# Side-chain changes in a minibinder for a bdelloid F-box protein

The target is an F-box domain-containing protein from Bdelloidea.

Target sequence: MENSCIQLNDLPDEILMIIFKKLTNMAVLYSLMDVNKRLNKIVHDTAFTNRLTLYASTTDGFIVPLPDYILDRFCLHILPKIYHKVKCLNLESVSIKRILLATNYPNLTGLALYNVQDGIVLDLLTGKIFYFDSSNHRYIKGISQLELFE

Starting binder: MTIEQGADNPMFAQHEDPGAHPAFIRFLEDLAVAVLSGTDDDFDAEASMPEQYFNSVDDYAREYRRRYQ

In silico complex, binder last:
Amino acid sequence: MENSCIQLNDLPDEILMIIFKKLTNMAVLYSLMDVNKRLNKIVHDTAFTNRLTLYASTTDGFIVPLPDYILDRFCLHILPKIYHKVKCLNLESVSIKRILLATNYPNLTGLALYNVQDGIVLDLLTGKIFYFDSSNHRYIKGISQLELFE
Amino acid sequence: MTIEQGADNPMFAQHEDPGAHPAFIRFLEDLAVAVLSGTDDDFDAEASMPEQYFNSVDDYAREYRRRYQ
């Protein structure tokens, strides 16, 4: 199949959607946002922005924080552009605060936390981590689903 | 060693032109062939993480485990 060359630019948007849906939303957003206008329109779709898993796993399933340069791109460039579309976040303990402080998430309803300590859970439940009024800088409101994993 | 060592890493050229990394584009083109030929059921979704195509993710995770475990 090496001689059967396919270029992404030649594929219809509907086919690109199918292809990109085989990837994680993190991979799609990190790798394809701001490449060009066409791809930007596709990757801003809610299929890729509603649910984000922002950690890395080893091949044996151990969960680790993303490298700083990946977190930098998400926190400084990607999340501020899609924050209003994010409905669910899957986070690990080291990067929770940085990600939740990077922008507000007015439509966030689900939060799954991995490898978290009890102190962070208590701060979330009591609103100590990040929650304030409706001055258009709301960070977390209306969380209806909180899941904790080890 | 400088903070920008990762920015000059050819495995992570996306710092300069995010998403334009040649290895990742080639991976997407291979995935497109699999999808269009109906063989994408053999495609490992966990292997589709961008870190797996940058090869340095497993090295990063291994170093993280060594330092903080």

All structures and binding effects described here are computed, and none has been measured.

## 1. L31T, A61L, Y64W

Together, L31T, A61L and Y64W come out behind the starting design in the prediction. Originally, binder Leu31 in helix 2 lies against target Ile19, Lys22 and Leu23, while helix 3 places Ala61 and Tyr64 on target Val64. The variant has no reliable placement. Threonine may cover too little surface, or the larger residues may crowd helix 3.

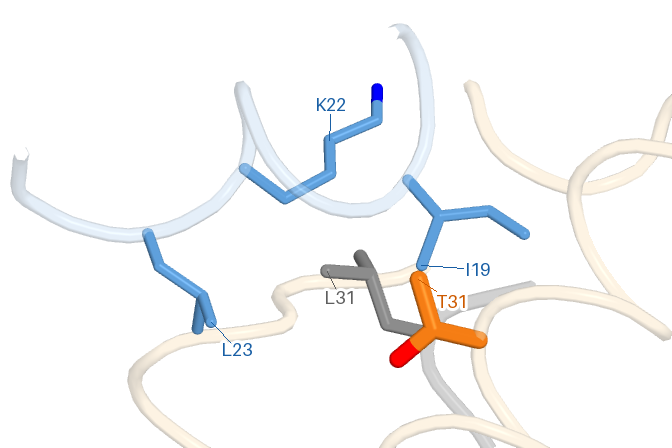
L31T beside target Ile19, Lys22 and Leu23, with the old side chain gray, the new one orange and target residues blue. In every panel, a dashed line is a polar contact in that particular model; the text counts only contacts that most of the models share.

## 2. L28M, P50V, A61F

This combination is predicted to weaken binding. Binder Leu28 rests on target Leu8, Ala61 meets target Val64, and loop residue Pro50 has no consistent partner. Methionine and valine add flexibility and phenylalanine adds bulk, but the variant's position is too uncertain to show which matters.

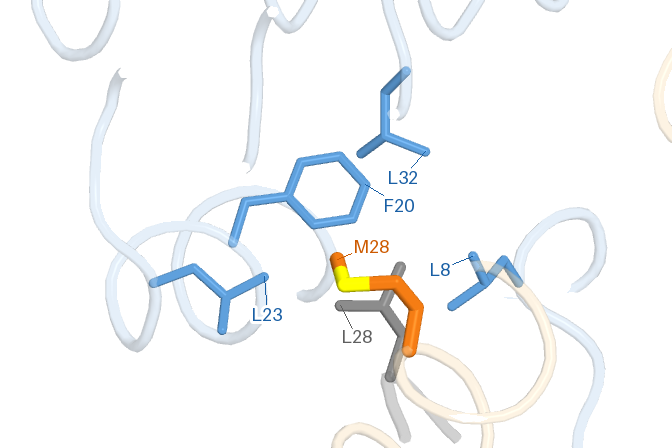
L28M with target Leu8, Phe20, Leu23 and Leu32.

## 3. F27N

F27N outperforms the starting design in silico and becomes the incumbent. In helix 2, Phe27 touches target Leu23, whereas the smaller, polar asparagine makes no lasting contact. The binder shifts: its Glu29 gains a hydrogen bond to the target Leu8 backbone, and its Phe43 reaches target Lys22 and Leu23, although its Arg65 loses a salt bridge to target Asp60. The benefit probably comes from this repositioning.

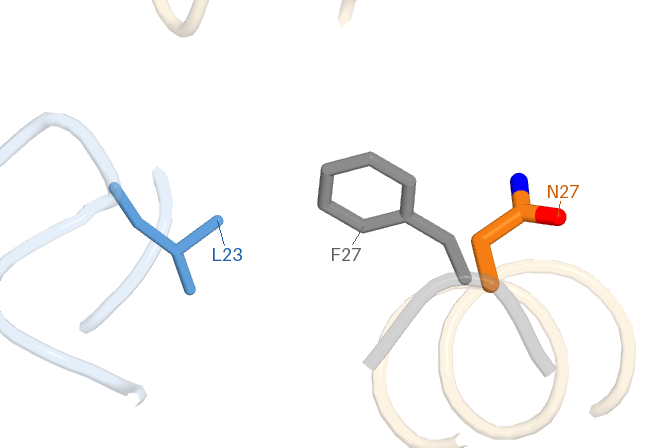
F27N next to target Leu23.

## 4. F24Y, V57A, D58E

The predicted effect of F24Y, V57A and D58E is strongly negative. In the incumbent, binder Phe24 contacts target Ser31, Val57 covers target Ala56 through Thr58, and Asp58 hydrogen-bonds to target Thr59. No dependable arrangement emerges afterward. The added hydroxyl, reduced nonpolar surface and longer acid could each disturb the fit.

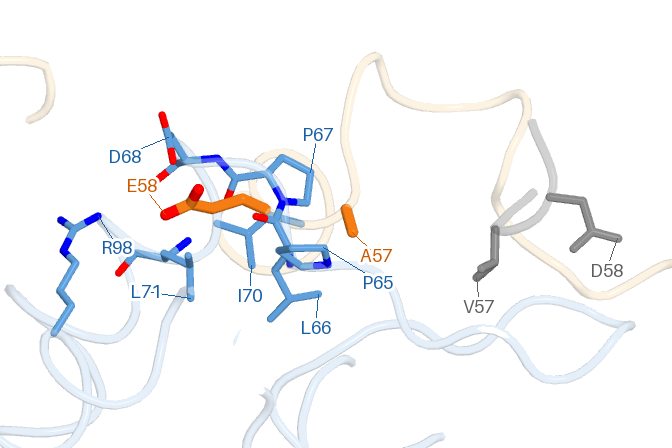
V57A and D58E overlaid on the incumbent's pose, near target Pro65, Leu66, Pro67 and Asp68.

## 5. Q14E, I25V, A61I

These changes fall far behind in the prediction, leaving the binder's position unresolved. Before them, binder Ile25 sits against target Leu8, Gln14 in helix 1 grazes target Tyr69, and Ala61 skims target Thr58 and Val64. A third enlargement of Ala61 suggests limited room, though each has come with other changes.

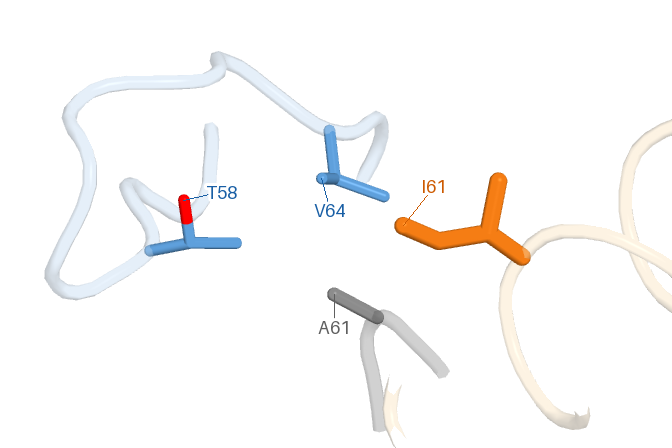
A61I overlaid on the incumbent's pose, with target Thr58 and Val64.

## 6. A32L

A32L underperforms the incumbent in silico. In helix 2, alanine touches target Ile19, and leucine also reaches target Ile6 and Leu11. However, binder Leu28 loses target Phe20 and Leu32, and binder Glu29 loses target Ile6. Leucine suits the oily surroundings, but its bulk appears to displace its neighbors.

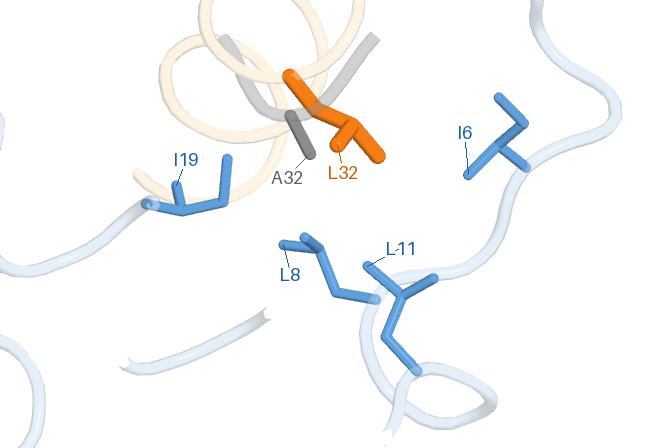
A32L among target Ile6, Leu8, Leu11 and Ile19.

## 7. D17E, G19K, Y60I

Binding is predicted to weaken sharply with D17E, G19K and Y60I. Binder Asp17 and Gly19 only brush the target near its Arg73. Tyr60, in helix 3, covers target Val64, Pro65 and Pro67 and hydrogen-bonds to the Pro65 backbone. Isoleucine lacks the ring and hydroxyl, and lysine could repel target Arg73; either might explain why the variant cannot be placed reliably.

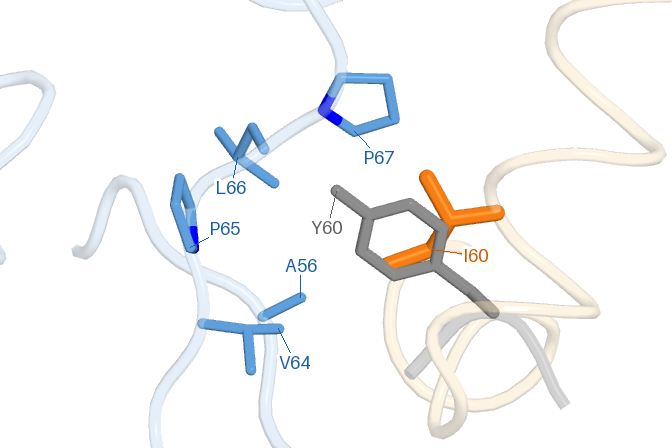
Y60I with target Ala56, Val64, Pro65, Leu66 and Pro67.

## 8. G19E, E46H, P50R

This variant comes out behind in the prediction. Binder loop residue 46 goes from marginal contact to touching target Leu23 and hydrogen-bonding to the target Thr24 backbone. But Arg50 gives up proline's contacts with target Ala27, Tyr30 and Ile70, and Glu19 finds no stable partner. The binder moves, breaking its Glu29 hydrogen bond to target Leu8. These losses plausibly outweigh the histidine's gains.

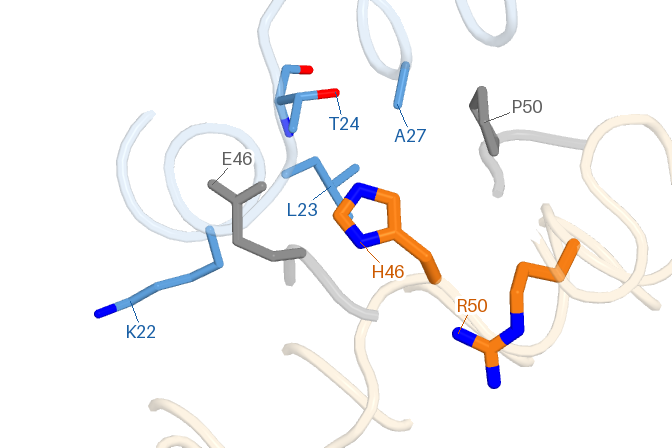
P50R and E46H near target Lys22, Leu23, Thr24 and Ala27, with the old binder overlaid on the new pose.

## 9. F24M, L28Q, Y60N

The three changes underperform by a wide margin in silico. Binder Leu28 occupies a hydrophobic patch of target Leu8, Phe20, Leu23 and Leu32, where glutamine's amide would be poorly satisfied. The changes also remove the binder's rings at target Ser31 and Pro65. No trustworthy complex results, so the causes cannot be separated.

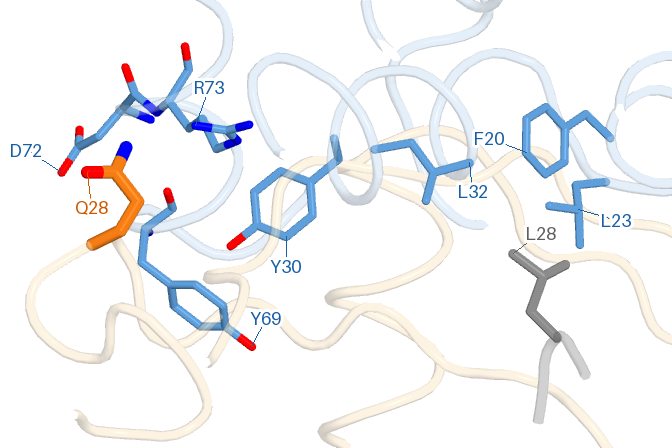
L28Q overlaid on the incumbent's pose, near target Phe20, Leu23, Tyr30 and Leu32.

## 10. F24Y, L31Q, A61G

Here the predicted effect is strongly negative, with no settled binding position. Glutamine puts a polar group where binder Leu31 meets target Leu23, and glycine may loosen helix 3 near target Val64. F24Y, beside target Ser31, recurs from variant 4, making it suspect without isolating it.

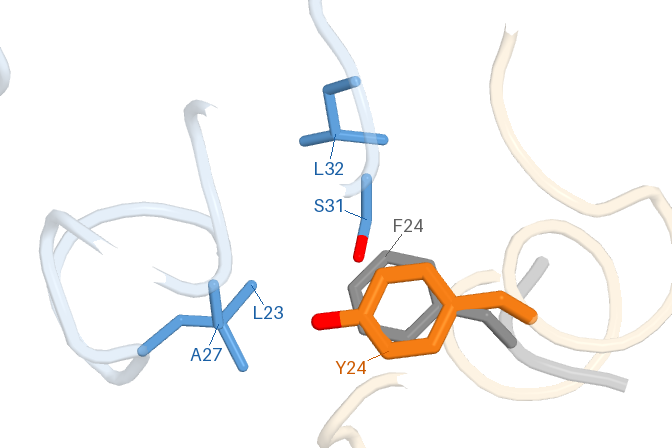
F24Y with target Leu23, Ala27, Ser31 and Leu32.

## 11. Q14M, P50E, F54P

Q14M, P50E and F54P land far behind the incumbent in the prediction. Binder Gln14 and Phe54 only graze target Tyr69, while Pro50 nestles among target Ala27, Tyr30 and Ile70. The variant's placement is uncertain. Charge may be unwelcome in that nonpolar patch, and Pro54 could distort helix 3.

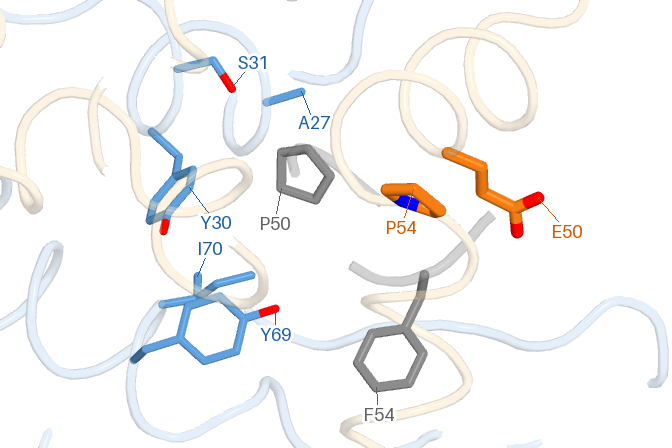
P50E and F54P overlaid on the incumbent's pose, with target Ala27, Tyr30, Ser31, Tyr69 and Ile70.

## 12. A7G

A7G leaves predicted binding essentially unchanged and is not kept. Neither residue at this helix 1 position touches the target consistently, so the lost methyl group seems to matter little in this pose.

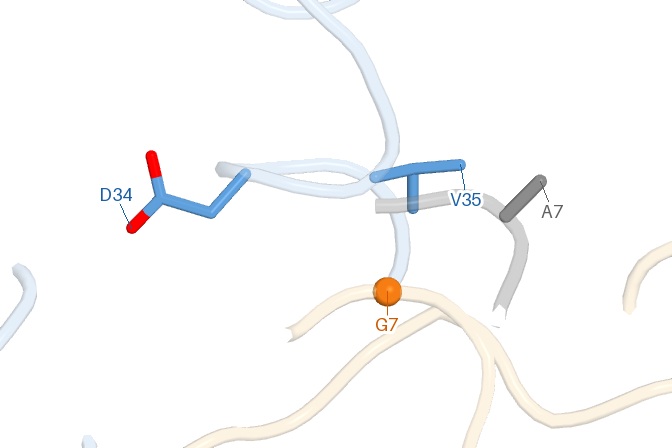
A7G near target Asp34 and Val35, with the old binder overlaid on the new pose.

## 13. P10L, Q14M, N27F

P10L, Q14M and N27F are predicted to strengthen binding greatly, and this variant becomes the incumbent. Binder residue 14 trades a glancing contact with target Tyr69 for methionine packing against target Tyr30 and Ser31. Positions 10 and 27 have no persistent partners before or after.

The binder shifts, bringing its Ile3 onto target Lys22 and its Glu4 onto target Leu23 and Thr24, while its Phe43 leaves that patch. Removing proline may help helix 1 form and dock, but no change is isolated. Q14M also appeared in variant 11, and N27F reverses variant 3, so context evidently matters.

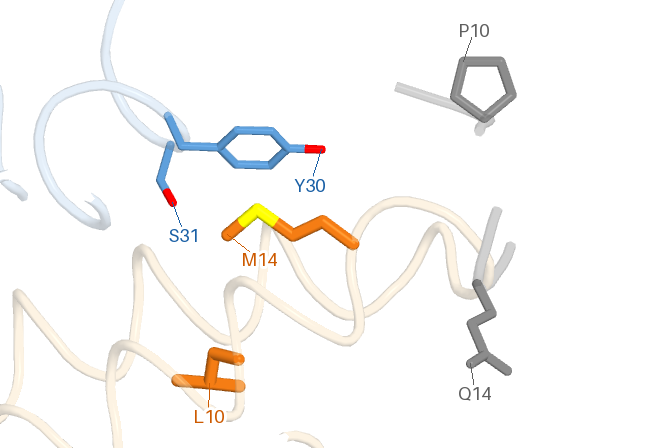
Q14M and P10L with target Tyr30 and Ser31, the old binder overlaid on the new pose.

## 14. D58P

The predicted effect of D58P is about neutral, and the incumbent stays. In helix 3, proline gives up aspartate's contact with target Thr58 and hydrogen bonds to target Thr59. Binder Ala61 now reaches target Thr58, and binder Arg65 pairs with target Asp60, which may compensate.

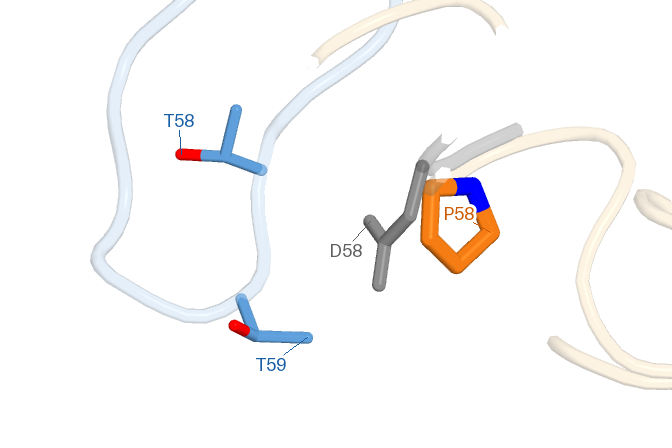
D58P beside target Thr58 and Thr59.

## 15. E4A, F12M, H21L

This variant performs level with the incumbent in silico and is not carried forward. Binder Ala4 retains only faint contact around target Leu23 and Thr24, and Leu21 loses histidine's hydrogen bond to the target Ser31 backbone. Binder Met12 drops phenylalanine's contacts with target Ala56 and Leu66 but keeps Pro67, Ile70 and a backbone hydrogen bond to Tyr69. That retained nonpolar cover may be enough.

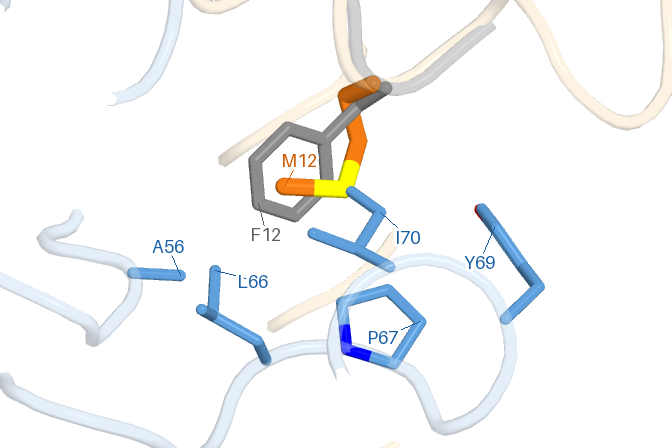
F12M among target Ala56, Leu66, Pro67, Tyr69 and Ile70.

## 16. A7L, E29L, R65M

A7L, E29L and R65M are predicted to weaken binding, so the incumbent stays. Binder Leu7 adds target Ala27 to alanine's contact with Leu23. However, binder Leu29 loses target Ile6 and glutamate's hydrogen bond to the Leu8 backbone, and binder Met65 lacks arginine's contacts with target Phe62 and Val64. Helix 1 also loses its hydrogen bond to target Thr24. Extra hydrophobicity apparently cannot replace these specific interactions.

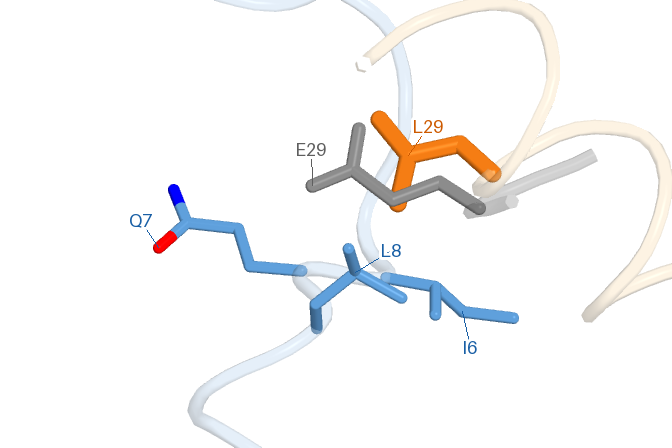
E29L beside target Ile6, Gln7 and Leu8.

## What this target wants from a binder

Variant 13 is the best design overall and comes out far ahead of the start in the prediction. With Phe27 restored, it differs only by P10L and Q14M.

Final binder: MTIEQGADNLMFAMHEDPGAHPAFIRFLEDLAVAVLSGTDDDFDAEASMPEQYFNSVDDYAREYRRRYQ

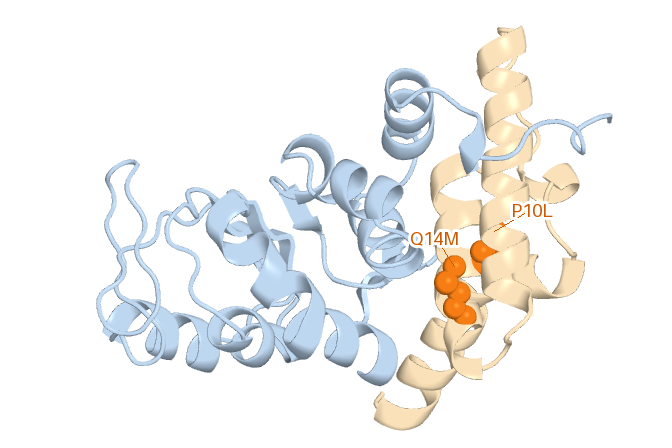
The final complex, with the target pale blue, the binder pale orange and side chains differing from the start as orange spheres.

The predictions favor mostly nonpolar contacts along all three binder helices. In helix 1, Met11 and Met14 cover target Tyr30, while position 12 presents phenylalanine, or perhaps methionine, to target Pro67 and Ile70. In helix 2, Phe24, Leu28, Leu31 and a small Ala32 fit the surface formed by target Leu8, Ile19, Leu23 and Leu32. In helix 3, Tyr60 and Tyr64 flank a compact Ala61 at target Val64 and Pro65.

The favored design also keeps polar anchors: binder Glu29 and Tyr60 bond to the target backbone, and binder Asp40 pairs with target Lys22. Binder Asp58 appears replaceable.

The predictions argue against leucine at binder position 32. More tentatively, since these changes came in groups, they disfavor polar residues at 28 and 31, replacing Phe24, Glu29 or Tyr60, and enlarging Ala61.